Client: How does a nanobody grip a surface where oily side chains lie among charged ones, across both helices and strands? The target is an antibiotic biosynthesis monooxygenase from Gammaproteobacteria.

Target sequence: MLTIIARPTVDPTQLEKVKAAMLELVMQSRQEEGCLFYELHQDKQQSNRFVFVETWQNKALWKQHMEGEAIRTFNEKISGAIIGFELQEMTKIA

Starting nanobody: QVQLVESGGGLVQPGGSLRLSCAASGSSGLILASGWYRQAPGKQRELVAHIYIFGFIKYADSVKGRFTISRDNAKNTVYLQMNSLKPEDTAVYYCNEKYIDFDSSDEDGLDFEDSWGQGTQVTVSS

Modelled complex:
Amino acid sequence: MLTIIARPTVDPTQLEKVKAAMLELVMQSRQEEGCLFYELHQDKQQSNRFVFVETWQNKALWKQHMEGEAIRTFNEKISGAIIGFELQEMTKIA
Amino acid sequence: QVQLVESGGGLVQPGGSLRLSCAASGSSGLILASGWYRQAPGKQRELVAHIYIFGFIKYADSVKGRFTISRDNAKNTVYLQMNSLKPEDTAVYYCNEKYIDFDSSDEDGLDFEDSWGQGTQVTVSS
């Protein structure tokens, strides 16, 4: 089981466009093989900062997601409006 | 494993230009960031420019407006165009790639890798 924390920072001038694309990405990703959990959170104090919390069955299925149509479509829609990005792998301990 | 080879360094007069190239070979997985660092004698290595996943570009303040990073995906090569060079730009320039290697033996874990070239010397001197 693979837990992913992804932390995009969005260009604040493009926030509504990117947020809409992120919501579409969540809906599409939840349908993908191996996706066990997929949520999007928005920071209350810095509204252009987001956190994806994801759980995948294994590394191979997460790789397939990252190479898949949902991510490709997202990347096209955002047109480079992600201005920061951090990725962490986590162990679920509780 | 990714192997990185830099080229394009040399000796140039102040105000001159150079173009650095970094050719990547070998297996790479998901590229998180690609770009350039530099290290002058007696100083710590510092970021010059990176292209990140999803297309974000970051420059050091000291090079903004003078340096341009770009990537040619067909050649798997990252370029640094350096214009209006100053003596302060004298350093060894290192290509760097941060990526996730999917070919590791750990079936359940991601293998975060940080690959470096051997460096190319840039000298700006009158």

Consultant: It has to shield nonpolar surface from water without stranding polar groups that need partners. Every structure and outcome here comes from computational prediction rather than measurement. Numbering runs sequentially along each chain, with no antibody scheme, and each step is compared with the working design, the best binder so far.

Client: What does the replacement L110->Q do in the binder's CDR3?

Consultant: It is predicted to destabilize the complex, so leucine stays. L110 nestles among target L2, K59, W62 and E89, with a hydrogen bond from its backbone to E89. Glutamine finds no lasting contact, binder F112 leaves target L87, and binder D111 comes near the similarly charged target E89. A polar amide probably suits this largely nonpolar niche poorly.

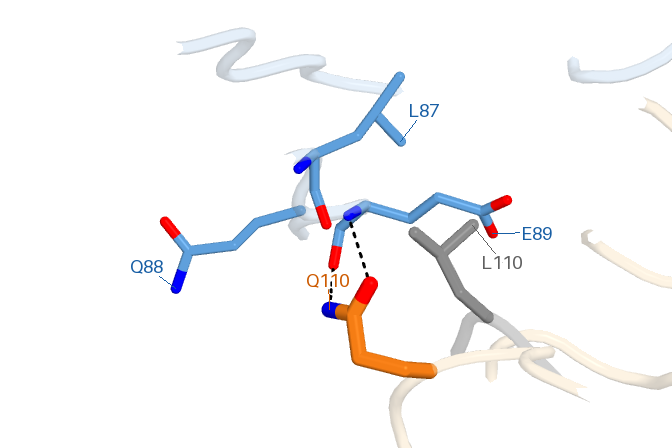
L110->Q near target L87, Q88 and E89, with the old binder overlaid on the new pose, the old side chain gray, the new orange and target residues blue. Dashes in these pictures mark polar contacts in a single prediction; the text counts only contacts that most of the models share.

Client: And L30->M, in CDR1?

Consultant: Predicted stability is about the same, and the replacement is not kept. Leucine rests against target M66, while the longer methionine also reaches W62. That extra reach brings no evident benefit.

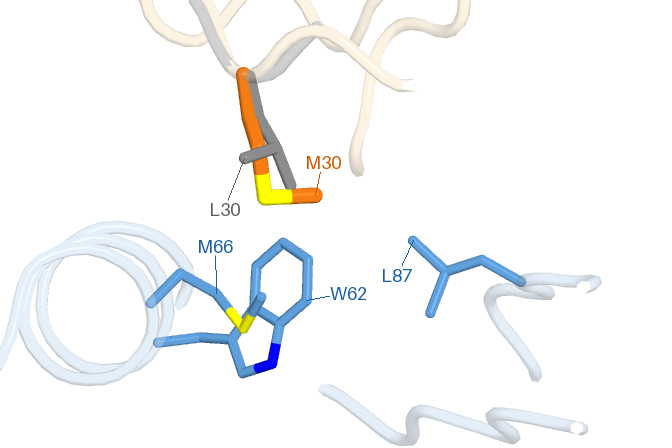
L30->M beside target W62, M66 and L87.

Client: What about D108->N + L110->F in CDR3?

Consultant: The pair is predicted to destabilize the complex and is dropped. Binder position 108 only grazes the target with either residue. Phenylalanine keeps the backbone bond to target E89, but lies against I4 and L87 in place of L2, K59 and W62. The ring may fit leucine's niche badly, though this step cannot separate the two replacements.

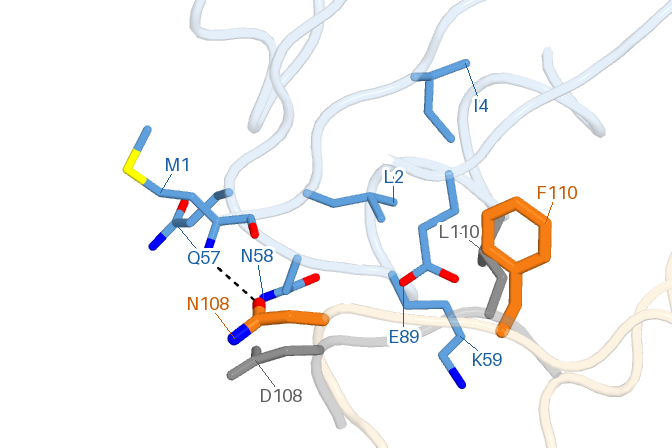
D108->N + L110->F with target M1, L2, I4, Q57, N58, K59 and E89.

Client: How does F54->H fare in CDR2?

Consultant: A less stable complex is predicted, so F54 remains. Its ring sits among target F74, N75, I78, I82 and F85. Histidine retains I82 and F85 and hydrogen-bonds to N75, but loses F74 and I78. The new bond apparently cannot repay the lost hydrophobic contact.

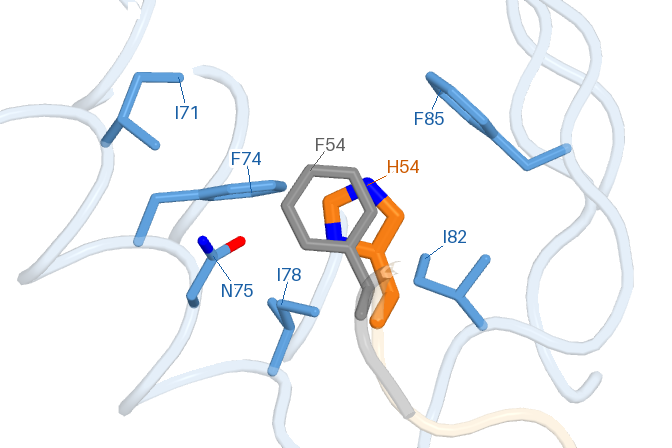
F54->H among target I71, F74, N75, I78, I82 and F85.

Client: And next door, I53->D?

Consultant: That is predicted to destabilize the complex greatly, and it is discarded. Isoleucine leans on target F85, whereas aspartate merely brushes N75. Binder F54 also loses target F74, although binder L32 and F56 pick up target L87 and G84, respectively. The likely cost is trading a hydrophobic contact for a carboxylate that prefers to stay in water.

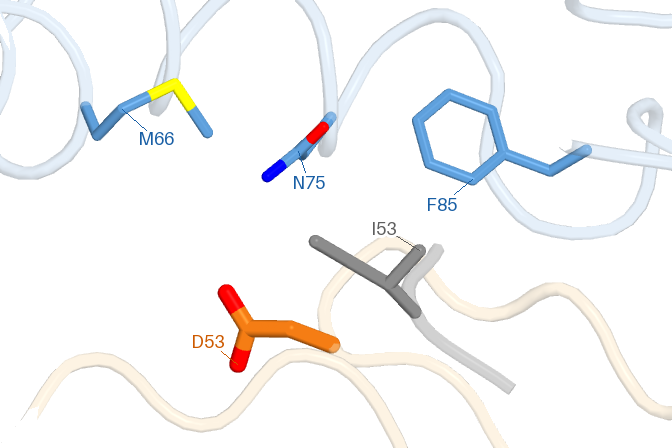
I53->D near target M66, N75 and F85.

Client: What happens with D108->G?

Consultant: The modelled stability is essentially unchanged, so D108 stays. Aspartate skims target L2 and E89, and glycine skims only E89. This side chain seems to contribute little.

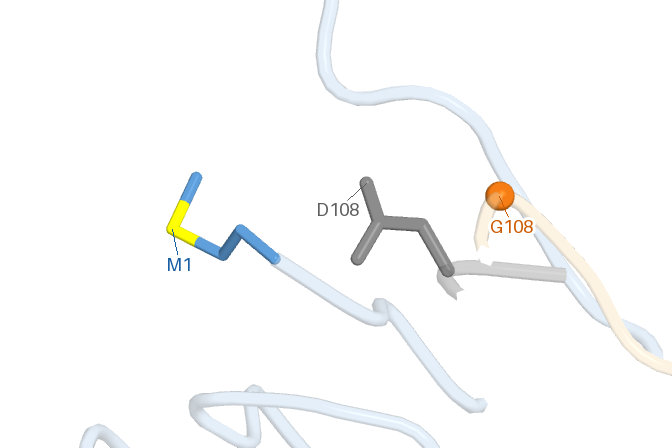
D108->G beside target M1.

Client: And D106->Y + G109->K, in the same loop?

Consultant: Together they are predicted to be neutral, and neither is carried forward. Both positions hydrogen-bond to target K59 through their backbones before and after, which may explain why such different side chains are tolerated. Binder F56 gains contact with target G84, and binder D108 bonds to the backbone of target M1, without a net benefit.

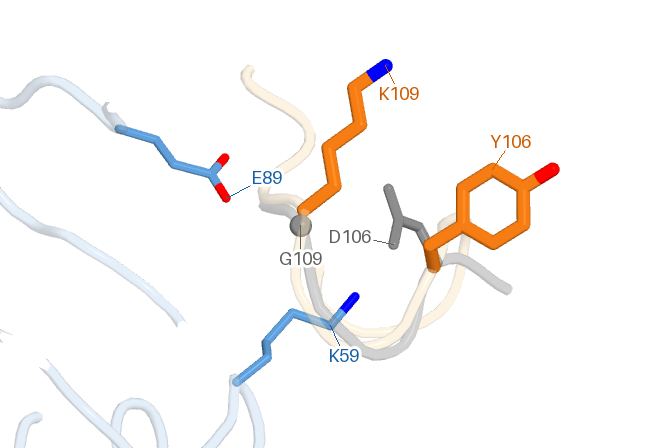
D106->Y + G109->K with target K59 and E89.

Client: What does Y52->Q + S104->G do, across CDR2 and CDR3?

Consultant: It is predicted to stabilize the complex, and the pair enters the working design. Tyrosine has no persistent target contact, while glutamine lightly meets the target stretch from I82 to F85. Position 104 brushes target K59 either way. These faint contacts do not explain the gain, and neither replacement can take the credit alone.

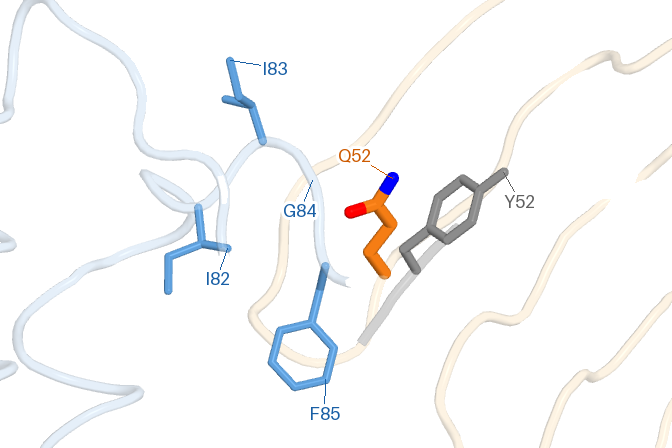
Y52->Q alongside target I82, I83, G84 and F85.

Client: How about G109->S?

Consultant: The complex is predicted to be more stable, so serine is carried forward. Glycine's backbone bond to target K59 disappears, and serine only skims target L2, K59 and E89. However, the backbones of binder G104 and E107 now bond to K59, and binder D108 bonds to the backbone of target M1. The benefit plausibly comes from how the surrounding loop settles.

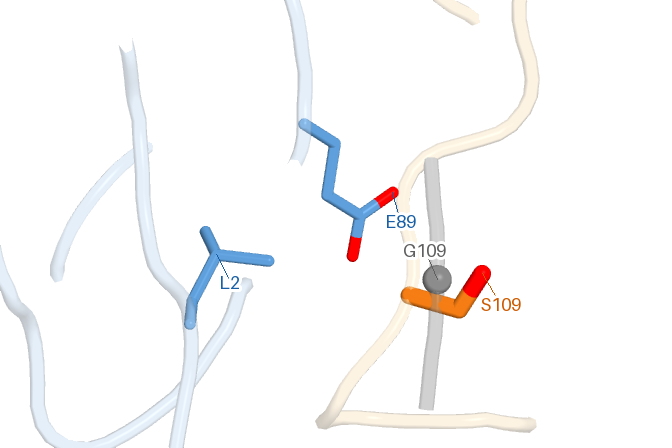
G109->S near target L2 and E89.

Client: And L110->M?

Consultant: Strong destabilization is predicted, and leucine is retained. Methionine keeps target K59, W62 and E89, including the backbone bond, but exchanges L2 for I4. Binder S109 even gains a backbone bond to target K59. Such modest changes hardly explain so large a penalty, though leucine's branched shape may matter as well as its oiliness.

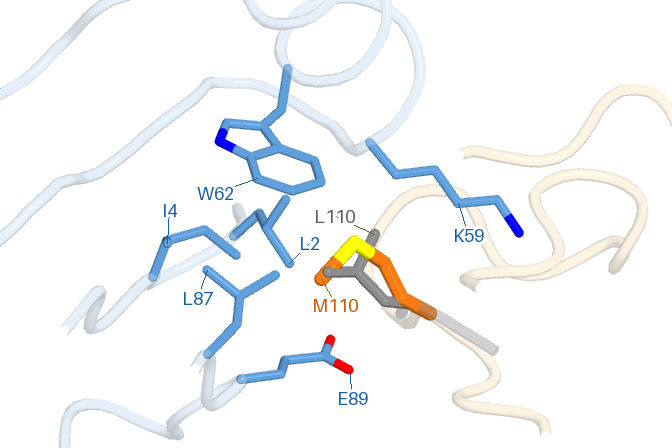
L110->M among target L2, I4, K59, W62, L87 and E89.

Client: What comes of F56->Y + F112->G, in CDR2 and CDR3?

Consultant: They are predicted to destabilize the complex severely, so both are dropped. Tyrosine holds target I83 but loses I82, and glycine gives up the contact with target L87. The binder shifts, and its G104, D106 and E107 lose their backbone bonds to target K59. Removing the F112 ring may deprive CDR3 of a support, but the tyrosine could also contribute.

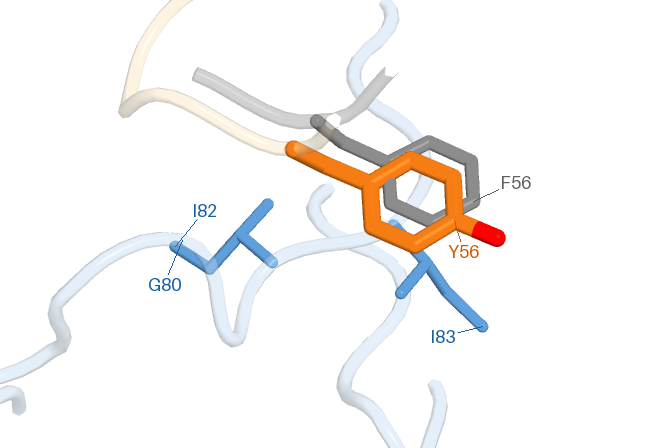
F56->Y near target G80, I82 and I83.

Client: And F102->I + S109->T, both in CDR3?

Consultant: The prediction is a far less stable complex, and the working design stands. Like phenylalanine, isoleucine lies against target K59, W62 and K63, with a backbone bond to K59. Threonine adds its own backbone bond to K59, and binder D108 settles against target M1. The contacts leave the loss unexplained. A flat ring may cover W62 better, or threonine may strain the loop.

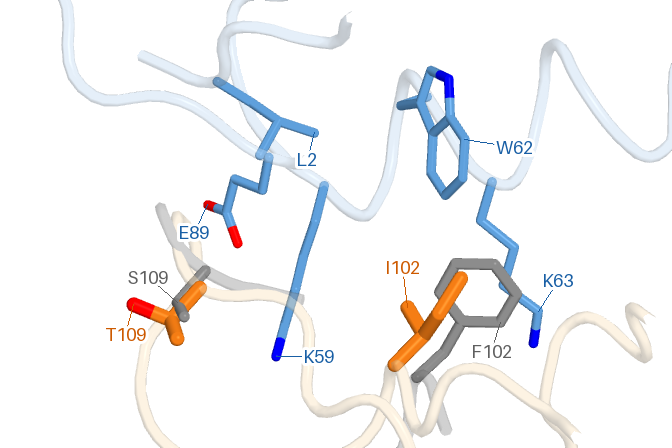
F102->I + S109->T with target L2, K59, W62, K63 and E89.

Client: What does E107->P do in that loop?

Consultant: It leaves predicted stability about level and is not adopted. Proline preserves the backbone-to-backbone bond with target K59 but loses glutamate's bond to the backbone of target A60, while binder S109 gains a backbone bond to K59. Proline has no amide hydrogen, so its carbonyl presumably serves as the acceptor.

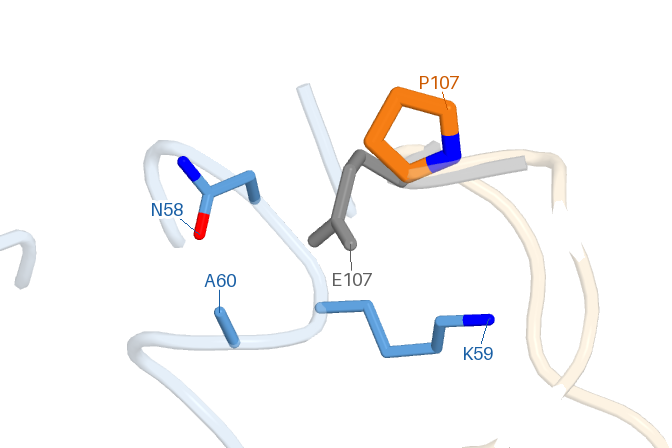
E107->P beside target N58, K59 and A60.

Client: And F56->A, in CDR2?

Consultant: This replacement is predicted to stabilize the complex and joins the working design. Phenylalanine touches target I82 and I83, while alanine fits against I83 and G84. Binder Q52 now lies against target F85 and hydrogen-bonds to its backbone, and binder L32 reaches target L87. Removing bulk seems to let neighbouring residues sit closer to this strand.

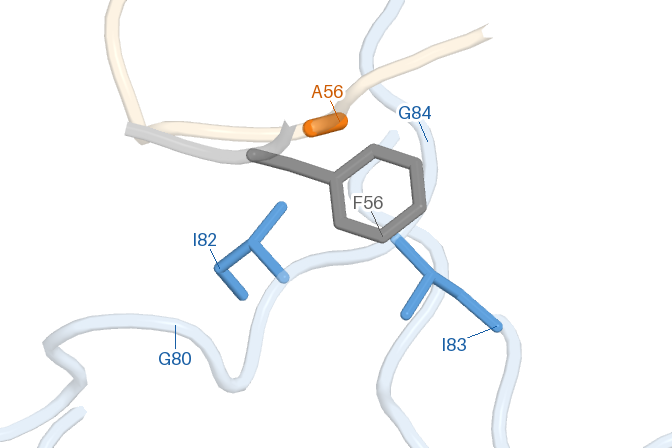
F56->A with target G80, I82, I83 and G84.

Client: How does L110->W fare?

Consultant: It is predicted to destabilize the complex sharply, so it is set aside. Tryptophan keeps target L2, K59 and E89 but loses W62. Binder F102 and E107 lose their backbone bonds to target K59, and binder D108 its bond to target M1. The bulky indole probably pushes the loop out of place.

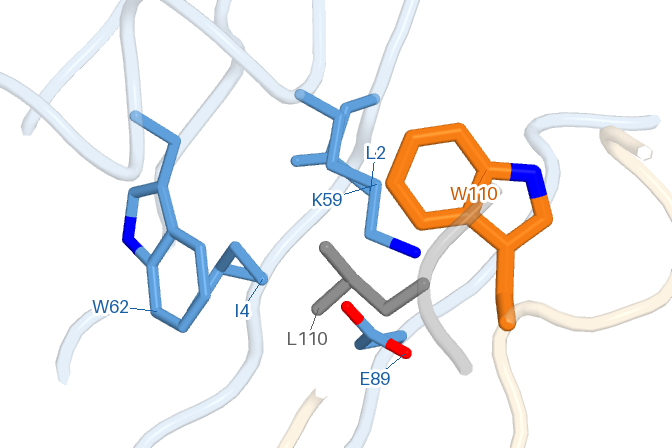
L110->W among target L2, I4, K59, W62 and E89.

Client: What about E107->P now that the binder carries A56?

Consultant: Again no appreciable change is predicted, and glutamate stays. The backbone bond with target K59 survives and the bond to target A60 goes, suggesting that the latter is dispensable.

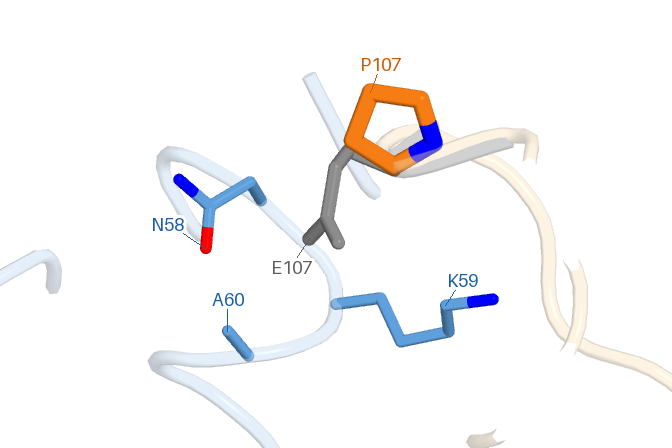
E107->P in the A56 binder, with target N58, K59 and A60.

Client: And G55->W, in CDR2?

Consultant: The computed stability holds roughly steady, so glycine remains. It grazes target I82, and tryptophan adds only a glancing touch on N75. Elsewhere, binder E107 comes to rest against target K59. The large ring probably stays mostly in solvent.

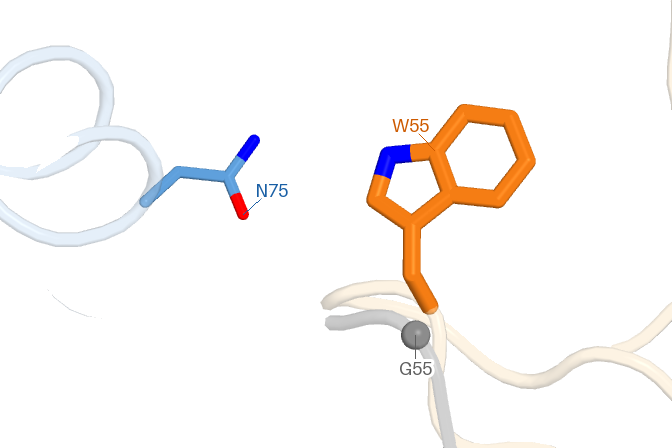
G55->W near target N75.

Client: What happens with F102->Y?

Consultant: It is predicted neither to stabilize nor to destabilize the complex noticeably, and is not kept. Tyrosine still covers target W62 and K63 and keeps the backbone bond to K59, though it no longer nestles against that residue. Binder F54 also loses target I71. Either aromatic ring appears adequate here.

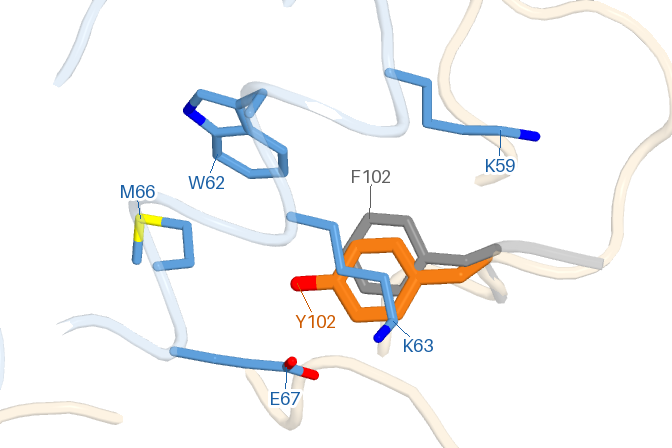
F102->Y with target K59, W62, K63, M66 and E67.

Client: And L110->R?

Consultant: A large destabilization is predicted, so L110 stays. Arginine holds none of leucine's contacts with target L2, K59, W62 and E89, and forms no lasting salt bridge with that glutamate. Binder L32 loses target L87, and binder F102 and G104 lose their backbone bonds to target K59. A long, charged side chain seems unable to occupy this niche.

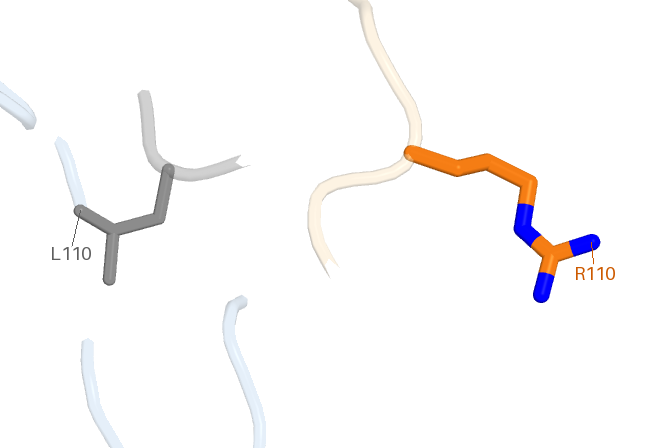
L110->R with the old binder overlaid on the new pose and no target residue near enough to draw.

Client: Which design comes out best overall?

Consultant: The one carrying Y52->Q + F56->A + S104->G + G109->S. It is predicted to form a far more stable complex than the starting nanobody, and its interface is modelled with confidence.

Final nanobody: QVQLVESGGGLVQPGGSLRLSCAASGSSGLILASGWYRQAPGKQRELVAHIQIFGAIKYADSVKGRFTISRDNAKNTVYLQMNSLKPEDTAVYYCNEKYIDFDGSDEDSLDFEDSWGQGTQVTVSS

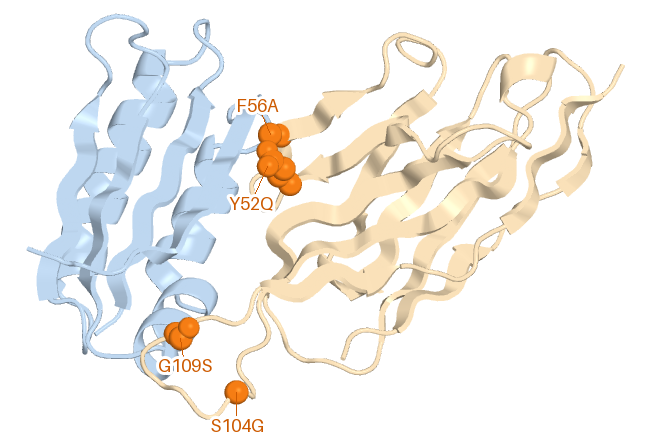
The whole final complex, with the target pale blue, the binder pale orange and side chains that differ from the start as orange spheres.

Client: So what does this target want from a binder?

Consultant: The predictions favor well-fitted hydrophobic side chains supported by backbone hydrogen bonds. The clearest preference is leucine at binder position 110, among target L2, K59, W62 and E89. In CDR2 they favor nonpolar I53 and F54 around target F85, with a small alanine at 56 and a glutamine at 52 that reaches the strand's backbone. Phenylalanine or tyrosine at binder 102 covers target W62, and binder F112 covers target L87, although the evidence that these rings are needed comes only from paired replacements. Binder L30, L32 and I100 add further nonpolar contact.

Around target K59, the predictions favor a CDR3 that offers its backbone, with serine at 109 and with glycine at 104, whose own contribution is unresolved. Binder positions 55, 106, 107 and 108 appear more forgiving. The things to avoid are aspartate at 53, histidine at 54, and polar, charged or bulkier residues at 110, where even methionine is predicted to cost a great deal.